Designing a minibinder for a YlbF family regulator

The helical face of this YlbF family regulator from Lactuca mixes oily side chains with acids and bases. A binder has to cover the oily patches while leaving the charges near water or a suitable partner. Every structure and binding outcome here is computed, and none is measured.

Target sequence: MKPAEMESIIHMLIGQAEEELDALTKLENDYYFNQEMKNEVLENMSCRPKYTNYLDMKEVINKSTYVASKRIMAIYSLKKETETTIQELRKLLKTLPEDDQPYME

Starting binder, 64 residues: MSDDDDDDDEEIERALEKALDHLYSEIKASGGDDRAILRIIRKMFKELSETYDSDFVILFFLLL

The binder meets the target with three helices and its C-terminal tip. Every edit is to the binder, and each mutant is built on and compared with the working design, the best so far.

1. Q: How would L62Y with L64Y change the binder's predicted engagement with the target?
A: It weakens it greatly. Binder L62, in helix 3, rests against target M37, while the terminal L64 touches target V67 and makes a backbone hydrogen bond to target Q35. The mutant has no reliable placement. The bulkier rings may crowd this end, though neither can be blamed alone.

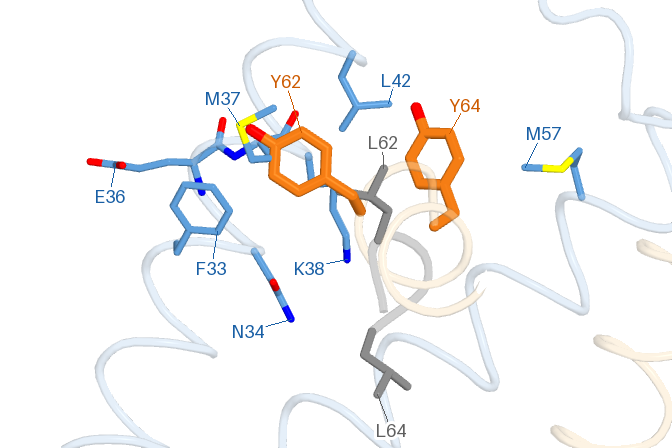
L62Y and L64Y overlaid on the earlier pose near target N34, M37 and K38, with old side chains gray, new ones orange and target residues blue. Dashes in these pictures mark polar contacts in a single prediction; the discussion ignores those that don't recur across predictions.

2. Q: Should L20E with D34L be avoided?
A: Yes, predicted binding drops sharply. Binder L20, in helix 1, lies against target V60, K63 and S64. Binder D34, in helix 2, touches target A74 and L78 and hydrogen-bonds to S77. No dependable complex emerges, perhaps because glutamate is costly to bury or because leucine cannot supply that side-chain bond.

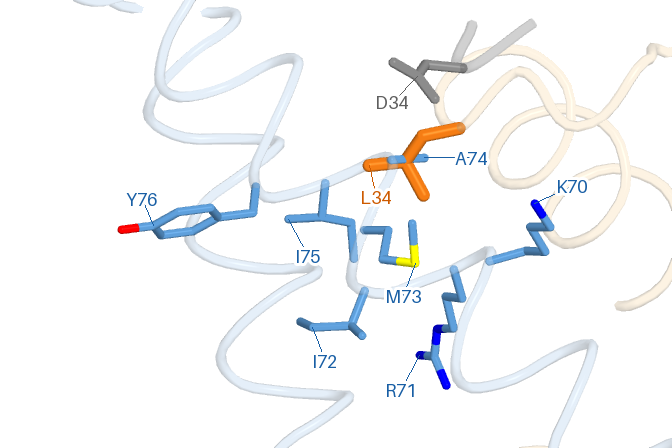
D34L overlaid on the earlier pose near target M73, A74 and I75.

3. Q: Is the L23F, L64Q mutant expected to hold onto the target as well as before?
A: No, it is predicted to hold far less well. Binder L23, in helix 1, and L64 both cover target V67. Enlarging one and making the other polar plausibly spoils that nonpolar fit, but the new arrangement is too uncertain to tell.

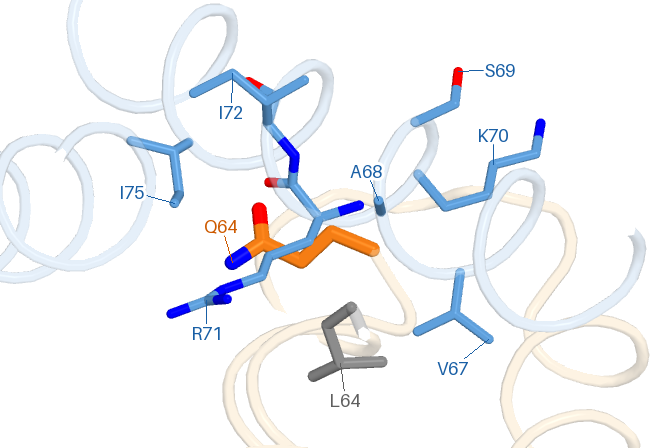
L64Q overlaid on the earlier pose near target V67, A68 and R71.

4. Q: Would Y24Q with L64Q be a gain or a loss for predicted binding?
A: A large loss. Binder Y24, in helix 1, leans on target K63 and Y66, and the mutant finds no clear seat. Every mutant lacking L64 has fared badly, which hints that target V67 favors leucine there, although each carries another edit.

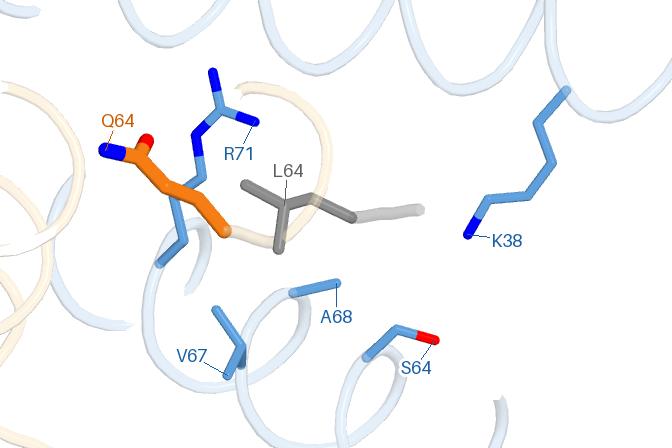
L64Q overlaid on the earlier pose near target K38, S64 and V67.

5. Q: Does E17S with L23M improve predicted recognition of the target?
A: No, it stays about the same, so neither edit is kept. In helix 1, serine removes an acid close to target D56 but makes no lasting contact, while flexible methionine still covers target V67. Binder I27 gains target Y66 and binder L62 gains target N34, but binder L63 and L64 lose their backbone bonds to target S64 and Q35. These shifts may cancel.

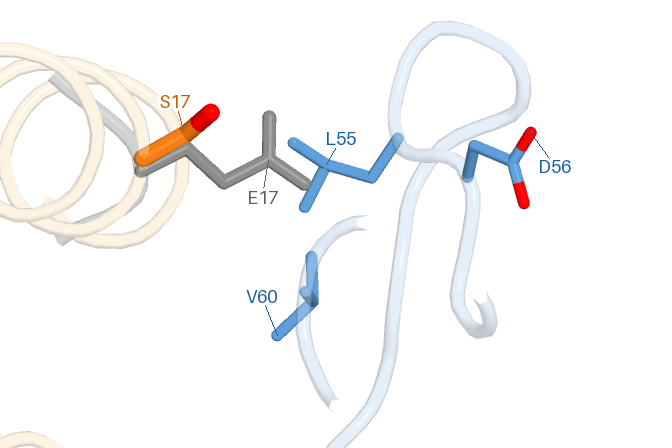
E17S near target L55, D56 and V60.

6. Q: What would E13P with D34Y do to predicted engagement?
A: It weakens it severely, leaving no trustworthy complex. Binder E13 is another acid near target D56, but proline removes its charge at the risk of bending helix 1. Tyrosine may also be too large for the spot beside target A74, S77 and L78.

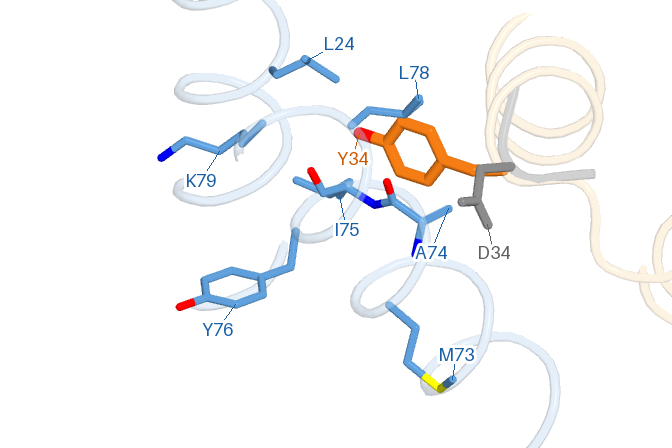
D34Y overlaid on the earlier pose near target A74, I75 and L78.

7. Q: Is Y24F with L63E a pair to avoid?
A: Yes, predicted binding falls steeply, and the binder's position becomes uncertain. Phenylalanine keeps the ring that meets target K63 and Y66, dropping only the hydroxyl. Binder L63, in helix 3, bonds to target S64 through its backbone, which glutamate also has, so these contacts do not explain the loss.

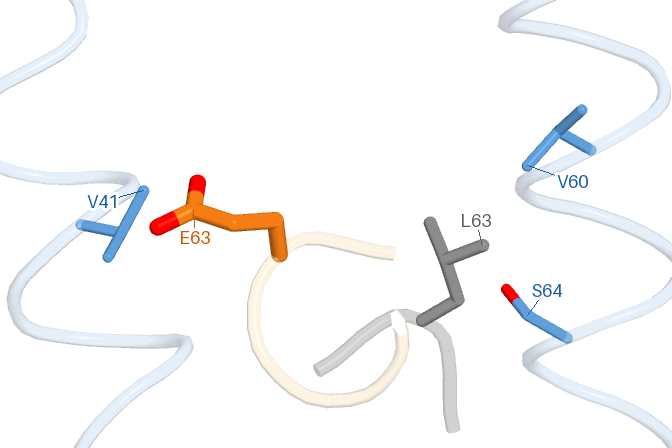
L63E overlaid on the earlier pose near target V41, V60 and S64.

8. Q: Does the L20I, R35F mutant keep its predicted hold on the target?
A: No, the hold is far weaker, with no settled docking. Isoleucine branches closer to the backbone than leucine and may fit differently against target V60, K63 and S64. Binder R35, in helix 2, touches target L78 and forms a salt bridge with target E20, which phenylalanine cannot do.

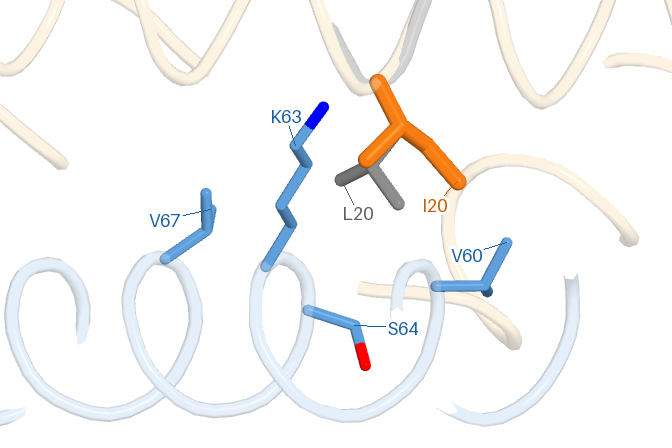
L20I overlaid on the earlier pose near target V60, K63, S64 and V67.

9. Q: Would D34P with K46E be a predicted gain or loss?
A: A heavy loss, with no credible bound arrangement. Proline gives up the side-chain hydrogen bond to target S77. Binder K46, in helix 2, has no regular target contact, but reversing its charge could unsettle an already acidic binder. The two effects cannot be separated.

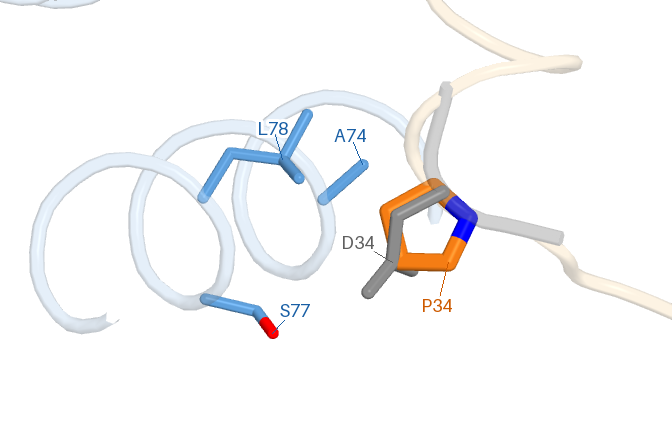
D34P overlaid on the earlier pose near target A74, S77 and L78.

10. Q: Does D9P with D34P confer better predicted recognition?
A: No, recognition is much worse, and the placement is unresolved. Binder D9 has no lasting target contact, though proline there could disturb helix 1. D34P again alters the residue facing target A74, S77 and L78, but with a second edit present, its own effect is unknown.

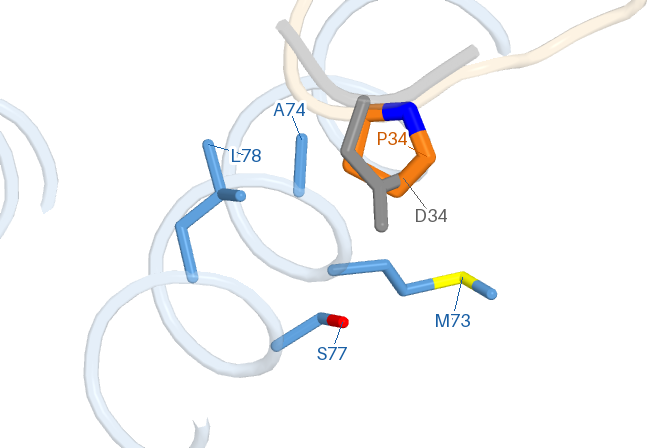
D34P overlaid on the earlier pose near target M73, A74, S77 and L78.

11. Q: How would Y24D with I37E alter predicted engagement?
A: It weakens it greatly, and no convincing complex forms. Aspartate offers little reach toward target K63 and Y66, where the tyrosine rests. Binder I37, in helix 2, lies on target A74 and K70, and a charge there may cost more in lost nonpolar cover than the lysine repays.

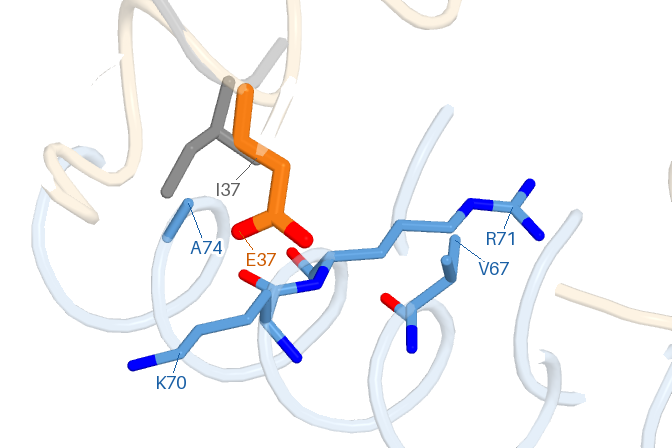
I37E overlaid on the earlier pose near target K70, R71 and A74.

12. Q: Should E10A with E17L be avoided?
A: No, it boosts predicted binding, and both edits enter the working design. Binder position 10, in helix 1, makes no steady contact before or after. At position 17, an acid near target D56 becomes a leucine against target V60. The earlier serine mutant also removes that charge without a net gain, so the new nonpolar contact probably matters, though E10A may contribute.

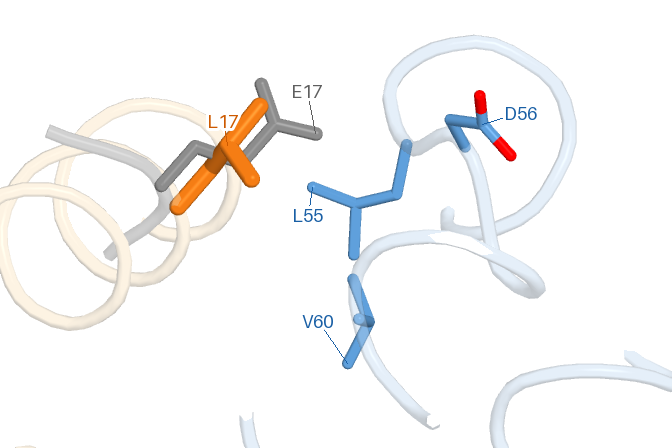
E17L near target L55, D56 and V60.

13. Q: Is the D9E, L17N mutant expected to hold on as well as the working design?
A: No, its predicted hold is weaker. In the working design, binder D9 now forms a salt bridge with target K50, and the longer glutamate loses it. Polar N17 only grazes target V60, and binder L63 loses its backbone bond to target S64. This fits a preference for leucine at position 17 without isolating it.

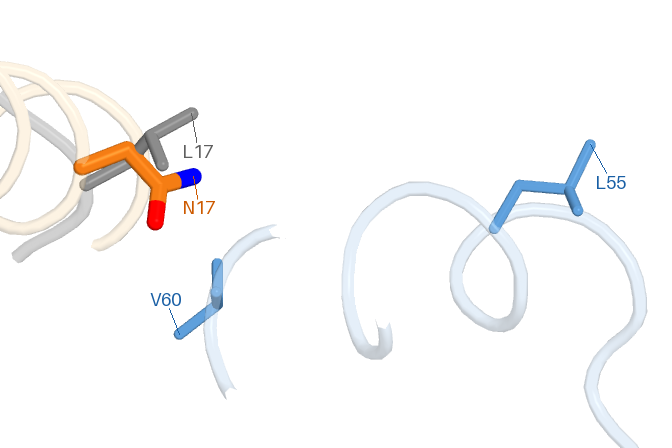
L17N near target L55 and V60.

14. Q: Would D9E with L38E be a gain or a loss for predicted binding?
A: A large loss, with no reliable fit. Besides altering the partner of target K50, it puts an acid in helix 2 where binder L38 nestles among target A74, I75 and L78. D9E also appears in the previous, milder loss, so a charge on that oily patch is the likelier cause.

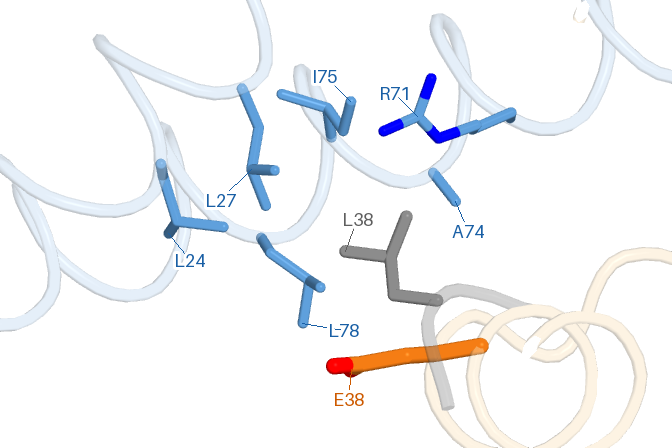
L38E near target L24, A74, I75 and L78.

15. Q: Does K28Y with L62Q improve predicted recognition?
A: No, it worsens greatly, and the binder has no definite position. Binder K28, in helix 1, lies against target Y66, and L62 now covers target M37 and V41. A stiff ring may fit worse than the flexible lysine, and glutamine is a poor chemical match for methionine and valine.

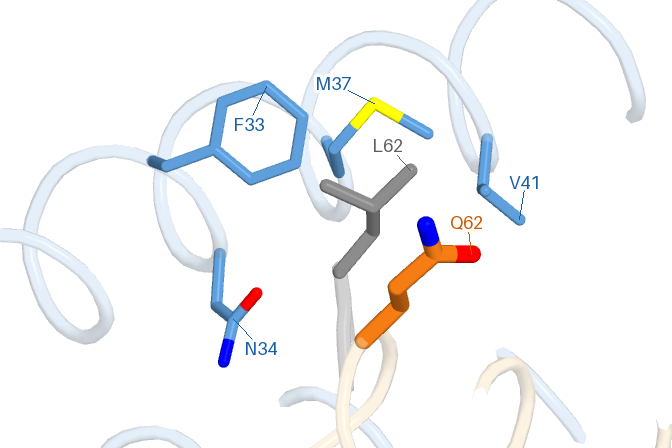
L62Q near target F33, N34, M37 and V41.

16. Q: How would D9Y with I27V change predicted engagement?
A: It weakens it sharply, leaving the docking in doubt. Tyrosine cannot keep binder D9's salt bridge to target K50. Valine shortens binder I27, in helix 1, which spans target Y66, V67 and K70, and may leave a gap. Either edit could be responsible.

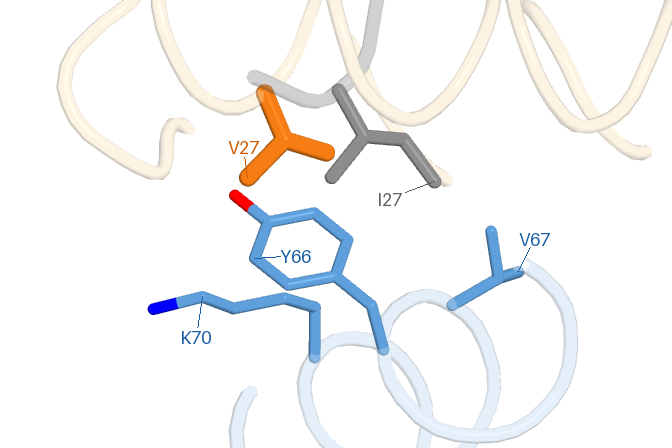
I27V overlaid on the earlier pose near target Y66, V67 and K70.

17. Q: Should Y24E with D34P be avoided?
A: No, predicted binding improves, and both edits are kept. Binder E24 forms a salt bridge with target K63 and still touches Y66, perhaps because glutamate combines charge with enough length. Binder P34 trades the hydrogen bond for packing against target A74, S77 and L78, and proline is often tolerated at a helix start. Binder L16 gains target V60, L17 gains target K63, I27 leaves target V67, and R35 switches from target E20 to E81. Neither edit is isolated, but the earlier D34P losses evidently depend on the accompanying edits or the background.

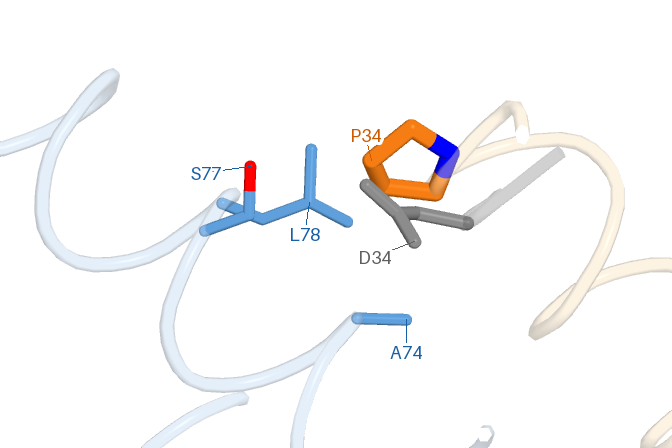
D34P near target A74, S77 and L78.

The best design overall carries E10A, E17L, Y24E and D34P. It is predicted to bind far better than the starting binder, with a confidently modelled interface.

Final sequence: MSDDDDDDDAEIERALLKALDHLESEIKASGGDPRAILRIIRKMFKELSETYDSDFVILFFLLL

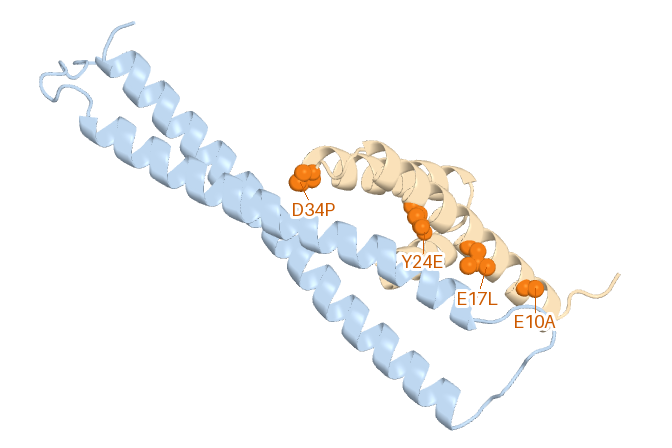
The final complex, with the target pale blue, the binder pale orange and side chains that differ from the start as orange spheres.

The predictions favor nonpolar cover along the target's helical face. Binder L16 and L17 take target V60, L20 lies by target K63 and S64, and L23 and L64 cover target V67. Further along, binder P34, I37 and L38 cover the patch formed by target A74, I75 and L78, while I27 and I41 rest against target K70 and R71. At the binder's C-terminal end, F61 and the leucines after it add packing and backbone hydrogen bonds, the latter to target N34, Q35 and K38.

Charges are favored where they have partners: binder D21 and E24 with target K63, and binder R35 with target E81. The predictions argue against acids at binder positions 20, 37, 38 and 63, and against glutamine or tyrosine at 62 and 64. Because every mutant pairs two edits, these cautions apply most firmly to the combinations tried.